Changing a nanobody against a cyanobacterial phosphatase-like domain

The target is a beta-lactamase hydrolase-like protein phosphatase-like domain-containing protein from Cyanobacteriota, and the binder is a nanobody (VHH) of 116 residues. All structures here are computed, and every statement about binding is a prediction drawn from the modeled interface, not a measurement.

Target sequence: MFKNITENLAVGSITDVETLTEIQEKGYKTLIDLCPLAEGNKLDEATMKNLGFDYVSIPVSMQTLNQQTLNSFITAVKESSQPIYTRCASGLRASVFTLITLAMQEHWTEEKYQREFNTLGLQHKPNCPLADFAHTCLTE

Starting design: EVQLVESGGGQVETGGSLRLSCQASGSTSSIAAVAWFRQRPGKEREFVATIRISDGKTTYGSSVKGRFTISRDNAKSTVYLQMNSLKPEDTAVYYCYAPEEFSESWGQGTQVTVSS

Predicted starting complex, target first:
């Protein structure tokens, strides 16, 4: 999965080096990796730097789904060289964190957030903690 | 819902070997990886090894690399941790862990004790 949210922010689930090389050649400067090490899909930092990315690791899991982790992500988006590709295992965490960041920056309603989320063709599981987290961030 | 059951723990002398097993049951088709963690006395849980279920790619913690091997038998829904050249500092409760996107499963733990 590779999907543009804006001209400068893309999200997805790409893991293979060949496709990541193509993304870098499109001009993407920063890769933000949300995969925890134990999931087995975390990218190798040295390999990503050798491809030409600035690599940022911000693991998002049940233990780290909190405001501090979101704040780290918001800071990374603000301070990193654009365009930015943010990835996780399915693209869901990457999409939600990116859309929350935009929603906070641009003062979106939760309705607008949901419309932008729906354009990505992703679905939350029933009782998804990530959906609950997004709701909380956007209503408080 | 996924359940994980560890087995194979016990007491062994320094330099010895043990093989731990982690059997998964329930909704196992969604498991993308299985990891081992351990908790040494007075320490936080630490990463030991992980295996990606789709292609068998393995990653090891620096303290166990070269001594431990993680492997899988997908037909039995089982992941193994072969522990060789054991040291007293490997004494810990070993936990099997299956990360899912915002739904995670831990086993109950199995004690490994390495005597001098």
């Amino acid at each position: 999965m590779f999907k543009n949210i804006t001209e400068n922010l893309a999200v997805g689930s790409i893991t293979d080096v060949e496709t990541l090389t193509e993304i870098q050649e499109k001009g993407y400067k920063t890769l933000i990796d949300l995969c925890p090490l134990a999931e087995g899909n975390k990218l190798d930092e040295a390999t990503m730097k050798n491809l030409g990315f600035d690599y940022v690791s911000i693991p998002v899991s049940m233990q780290t789904l909190n405001q501090q982790t979101l704040n780290s992500f918001i800071t990374a988006v603000k301070e990193s060289s654009q365009p930015i590709y943010t990835r996780c295992a399915s693209g869901l965490r990457a999409s939600v964190f990116t859309l929350i960041t935009l929603a906070m920056q641009e003062h979106w309603t939760e309705e607008k957030y949901q419309r932008e989320f729906n354009t990505l063709g992703l679905q939350h599981k029933p009782n998804c903690p990530l959906a609950d987290f997004a709701h909380t961030c956007l209503t408080e | 819902e996924v359940q994980l059951v560890e087995s194979g723990g016990g007491q062994v002398e320094t330099g010895g070997s043990l093989r731990l097993s982690c059997q998964a049951s329930g909704s196992t088709s969604s498991i993308a990886a299985v990891a081992w963690f351990r908790q040494r006395p007075g320490k936080e849980r630490e990463f030991v090894a992980t295996i990606r279920i789709s292609d068998g790619k393995t990653t090891y913690g620096s303290s166990v690399k070269g001594r431990f091997t993680i492997s899988r038998d997908n037909a039995k829904s089982t992941v193994y941790l072969q522990m060789n050249s054991l040291k007293p500092e490997d004494t810990a409760v070993y936990y099997c862990y299956a990360p899912e996107e915002f739904s995670e499963s831990w086993g109950q733990g199995t004690q490994v004790t390495v005597s001098s």

Residues are numbered sequentially along each chain, without an antibody numbering scheme. The starting design meets the target in two areas. The first is the target's helical L37, A38 and E39 and the loop after them. Binder framework residues F37 and F47, with T50 of CDR2 and Y97 of CDR3, gather around target A38, and F47 also reaches L37. Binder A33 and P99 lie against target E39, while binder T50 and R52 make hydrogen bonds along this stretch.

The second area belongs to CDR3. Binder E101 forms a hydrogen bond with target S90 and a salt bridge with R93. Binder F102 lies among target V60, S61, M62, L65, R93, P129 and L130, and binder E104 touches target M62 and hydrogen-bonds to Q63. Each mutant is made from, and compared with, the working design, meaning the best one so far.

1. Carrying R52Y, the binder is predicted to be greatly impaired in binding relative to the working design. In CDR2, R52 hydrogen-bonds to the backbone of target G40 and to N41. The mutant cannot be placed reliably on the target, so its contacts are unknown. A rigid aromatic ring may fit poorly beside a loop that a flexible arginine can adapt to. The starting design remains the working design.

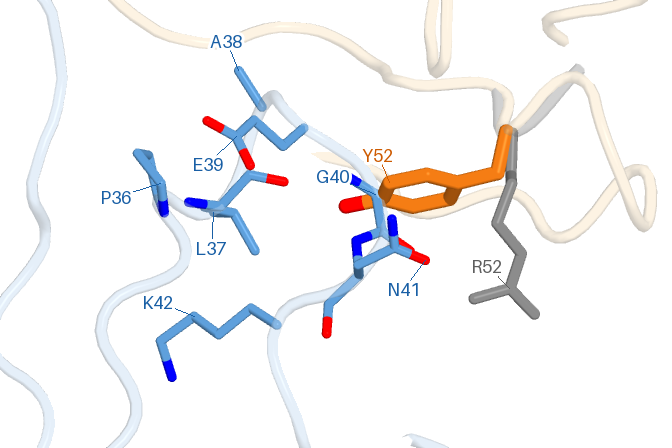
R52Y laid onto the earlier design's pose near target G40 and N41, with the old side chain in gray, the new one in orange and target residues in blue. Each close-up shows one of several predicted models, with close polar atoms joined by dashes; the text counts only contacts that most of the models share.

2. With the working design as the baseline, A33K sharply lowers predicted affinity for the target. A33, in CDR1, rests against target E39, so a lysine might seem to offer a salt bridge. No dependable arrangement of the complex emerges, however. There may be too little room for a long side chain, whatever its charge. A33 stays.

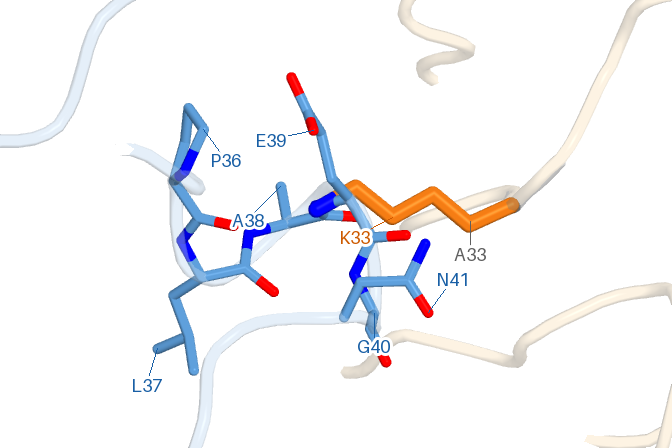
A33K laid onto the earlier design's pose, near target A38, E39 and G40.

3. T50K is predicted to be highly unfavorable for binding. Binder T50 both touches target A38 and hydrogen-bonds to its backbone, and with lysine the binding position becomes uncertain. The likely cost is trading a short, well-placed hydroxyl group for a long, charged chain in a closely packed spot. T50 is kept.

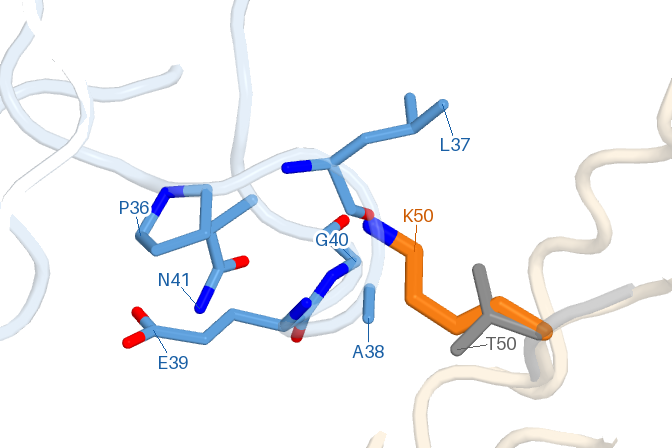
T50K laid onto the earlier design's pose, near target L37, A38 and E39.

4. Against the target, the R52F/Y97D/P99R form is expected to perform far worse than the working design. These changes replace the arginine that bonds to target G40 and N41, the ring beside A38 and the proline against E39. The model finds no convincing placement. The ring at 52 recalls mutant 1, but either new charge in CDR3 could also hurt, and none of the changes is kept.

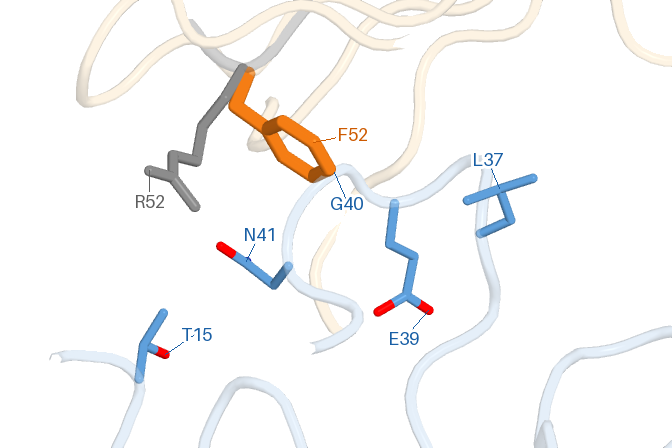
The R52F change of this mutant, laid onto the earlier design's pose near target E39, G40 and N41.

5. The complex formed by the target and the binder bearing A33L/T50F/F102M is likely looser than with the working design. Two small residues next to target E39 and A38 grow bulky, while the ring among target M62, L65 and their neighbors becomes a flexible chain. Crowding around A38 is plausible, but the new contacts are too uncertain to single out a cause. The working design stands.

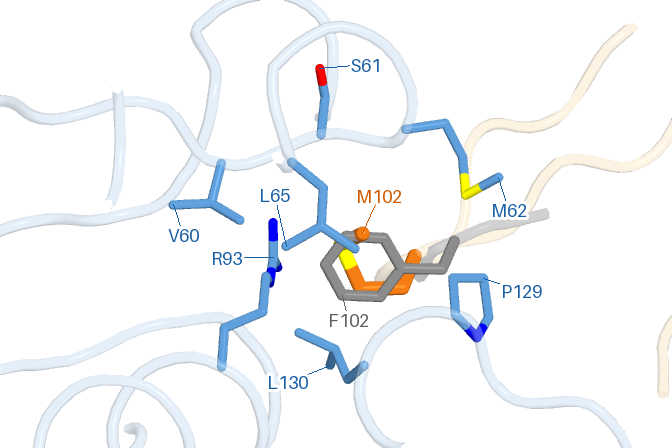
The F102M change of this mutant, among target M62, L65, R93, P129 and L130.

6. Carrying T28V/R52L/E100G, the binder is predicted to be improved in binding over the working design. Binder position 28 makes no lasting target contact before or after. L52 gives up the arginine's hydrogen bonds and rests against target G40, whose lack of a side chain lets an aliphatic group approach closely. G100 just grazes target E39, where E100 had no stable contact, and removing a negative charge near E39 may help. Binder A35 also gains contact with target A38, while A33 slackens against E39. The credit cannot be divided, and all three changes enter the working design.

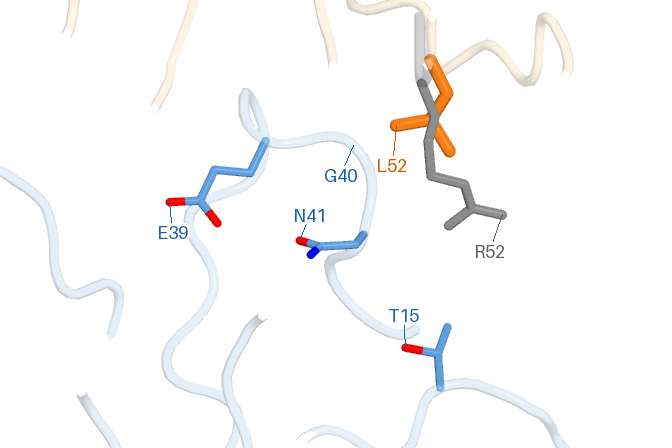
The R52L change of this mutant, near target E39, G40 and N41.

7. With the working design as the baseline, L52D greatly lowers predicted affinity. Leucine lies against target G40, whereas aspartate keeps no consistent contact with the target. A carboxylate is costly to pull out of water and may be repelled by nearby target E39, which would explain why this similarly shaped residue does so poorly. L52 stays.

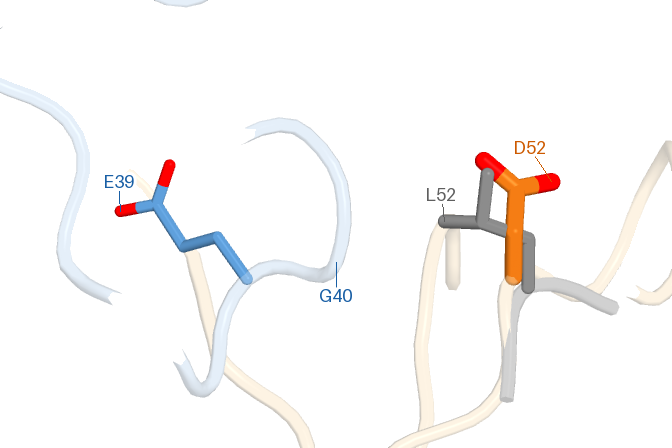
L52D beside target E39 and G40.

8. L52Y/Y97M/P99E is predicted to be strongly unfavorable for binding. The binder residues that meet target G40, A38 and E39 all change, and the complex can no longer be modeled with confidence. Tyrosine at 52 has already fared badly alone, and a glutamate at 99 could repel target E39. The methionine's part is unknown, and the mutant is set aside.

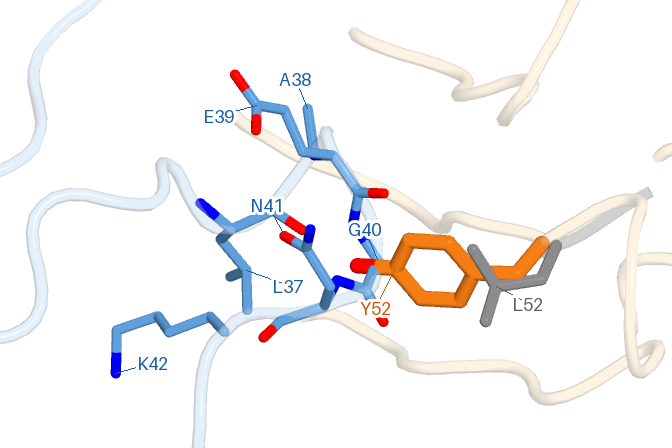
The L52Y change of this mutant, laid onto the earlier design's pose near target E39, G40 and N41.

9. Against the target, the T50P/Y97V/E101Q form is expected to perform much worse than the working design. Proline lacks the hydroxyl of T50, valine offers target A38 less surface than Y97, and glutamine cannot keep the salt bridge from E101 to target R93. Any of these could matter, and the mutant's placement is too doubtful to say which does. None is carried forward.

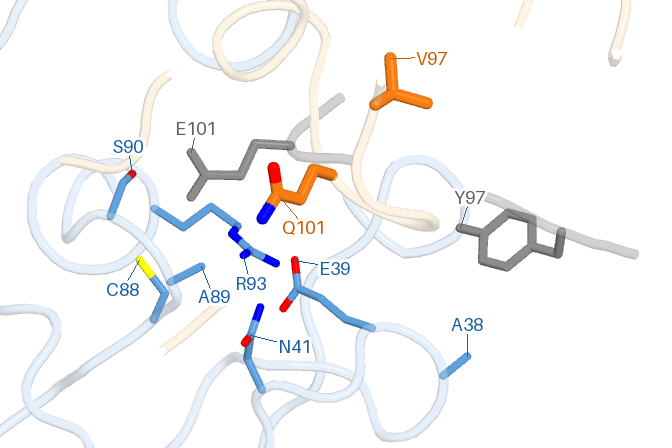
The E101Q and Y97V changes of this mutant, with target A38, S90 and R93.

10. The complex with the binder bearing A33Y/L52V/F102L is likely far looser than with the working design. Beforehand, A33 only brushes target A38 and E39, L52 meets G40, and F102 lies in the patch around M62. Afterward, no trustworthy pose is found. A large residue at 33 is a suspect, given mutant 2, but this combination cannot establish that. The working design is unchanged.

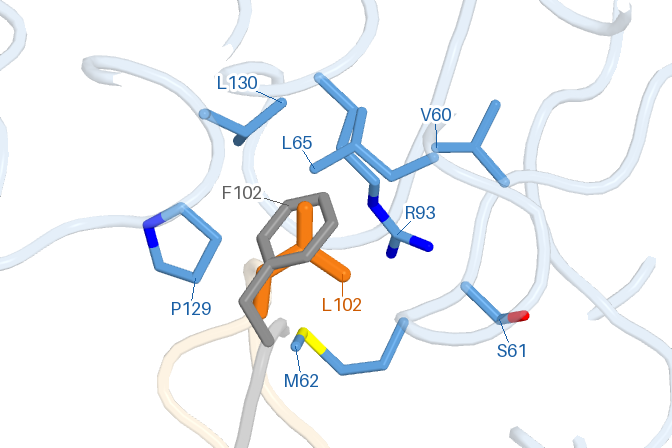
The F102L change of this mutant, among target M62, L65, R93, P129 and L130.

11. Carrying Y97D alone, the binder is predicted to be impaired in binding relative to the working design. Y97 covers part of target A38, while the aspartate makes no persistent target contact. A short, charged side chain is probably a poor substitute for a broad ring next to a methyl group. Y97 is retained.

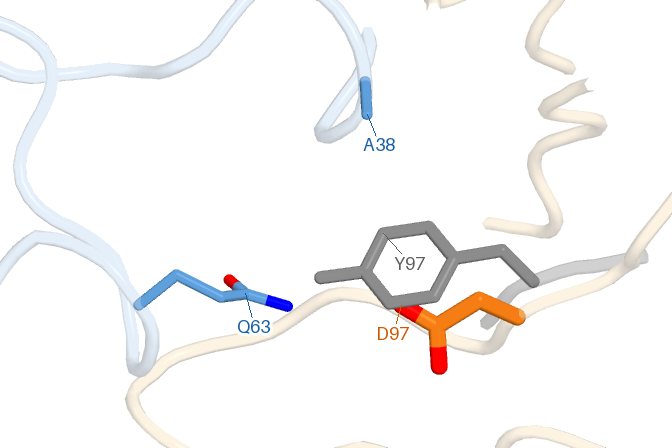
Y97D, shown with target A38 and Q63.

12. With the working design as the baseline, L52F markedly lowers predicted affinity. The leucine's contact with target G40 gives way to a complex whose geometry is uncertain. Phenylalanine is hydrophobic too, so this result, together with mutant 1, points to the bulk or flat shape of a ring as the difficulty. L52 stays.

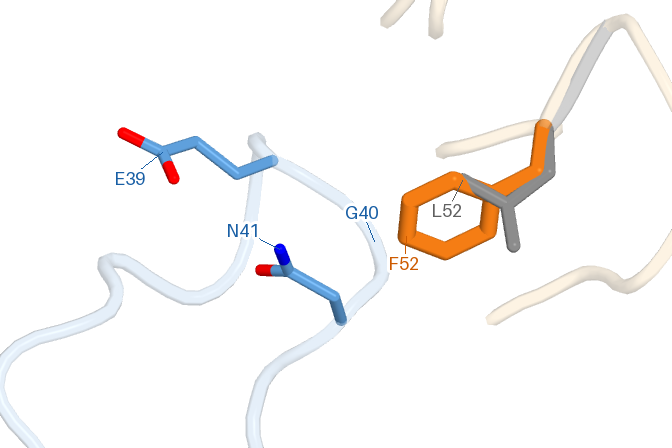
L52F laid onto the earlier design's pose, near target E39, G40 and N41.

13. L52V is predicted to be favorable for binding. Valine keeps the contact with target G40, and binder F102 loses its contact with target S61. The contacts do not explain the gain, though a compact, less flexible side chain may settle more easily against the loop. The result also suggests that valine was not the main trouble in mutant 10. V52 joins the working design.

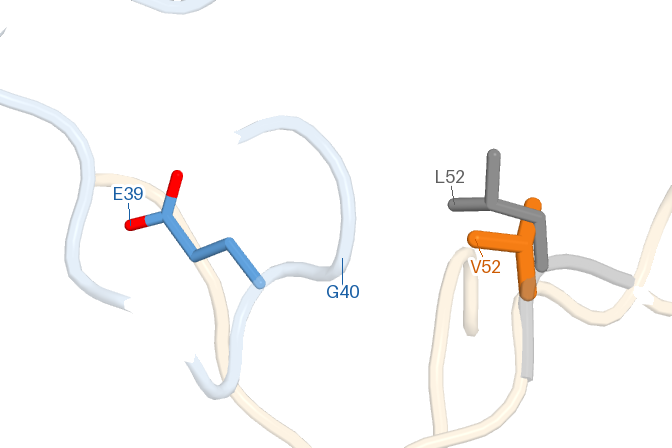
L52V beside target E39 and G40.

14. Against the target, the T50Q/F102Y/E104L form is expected to perform far worse than the working design. Glutamine lengthens the side chain at target A38, tyrosine adds a hydroxyl in the largely nonpolar patch around M62 and L65, and leucine replaces the glutamate touching M62. With no secure model of the complex, the effects cannot be separated, although every replacement of T50 so far has accompanied a predicted loss. The changes are dropped.

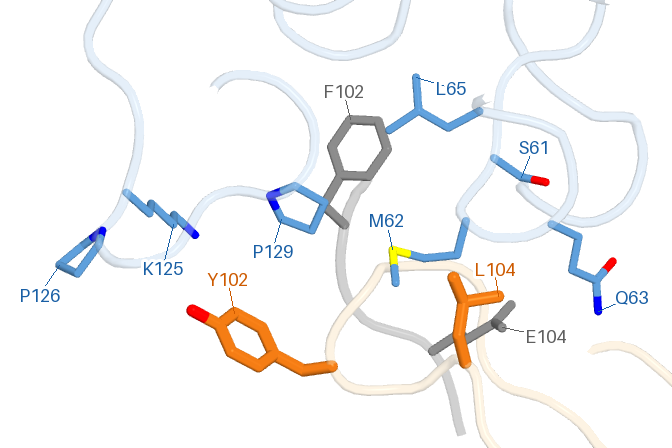
The F102Y and E104L changes of this mutant, laid onto the earlier design's pose near target M62, Q63, L65 and P129.

15. The complex with the binder bearing F102T is likely much tighter than with the working design. F102 touches target M62, L65, R93, P129 and L130, whereas threonine leaves these and rests against C128. Next door, binder E101 gains contact with target A89 and a hydrogen bond to the backbone of S90. Removing the ring may let CDR3 seat its glutamate more closely, a reminder that a well-surrounded side chain can still be holding its neighbor back. T102 is kept.

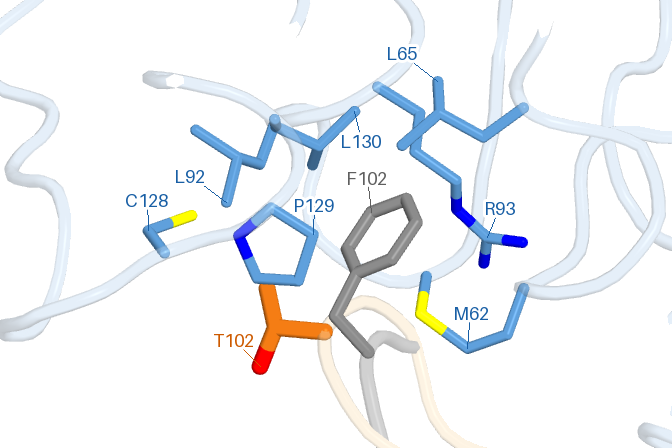
F102T, with target M62, L65, R93, C128, P129 and L130.

The best design overall is mutant 15, which differs from the start by T28V/R52V/E100G/F102T. It is predicted to bind far better than the starting design, and its interface is modeled with confidence.

Final design: EVQLVESGGGQVETGGSLRLSCQASGSVSSIAAVAWFRQRPGKEREFVATIVISDGKTTYGSSVKGRFTISRDNAKSTVYLQMNSLKPEDTAVYYCYAPGETSESWGQGTQVTVSS

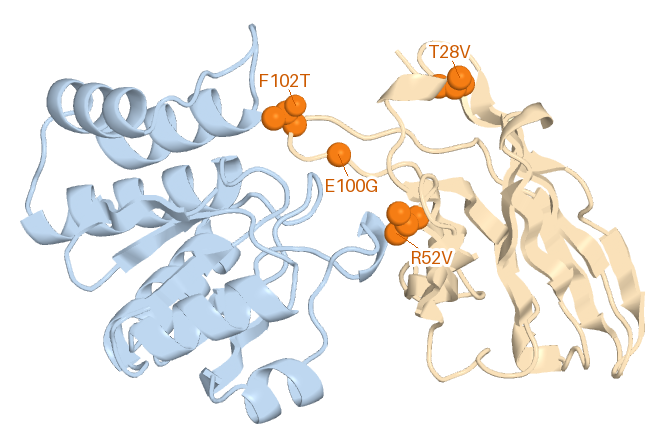
The whole final complex, with the target in pale blue, the binder in pale orange and the side chains that differ from the start as orange spheres.

For this target, the predictions favor a close fit around its L37 to G40 stretch. Binder A35, F37, F47, T50 and Y97 surround target A38, while A33 and P99 meet E39. Small side chains are preferred at 33 and 50, with threonine supplying a hydrogen bond at 50, and tyrosine is preferred to aspartate at 97. Against target G40, position 52 does best with a compact aliphatic residue, valine ahead of leucine.

In the second area, the favored design has E101 engaging target A89, S90 and R93, a small threonine at 102 against C128, and E104 meeting M62 and Q63. Binder P99, E101 and E104 were changed only in combinations, as were positions 28 and 100, so their individual worth is less certain, and F37 and F47 were never varied. The predictions argue most clearly against lysine at 33 or 50, an aromatic ring or aspartate at 52, aspartate at 97, and keeping the large phenylalanine at 102.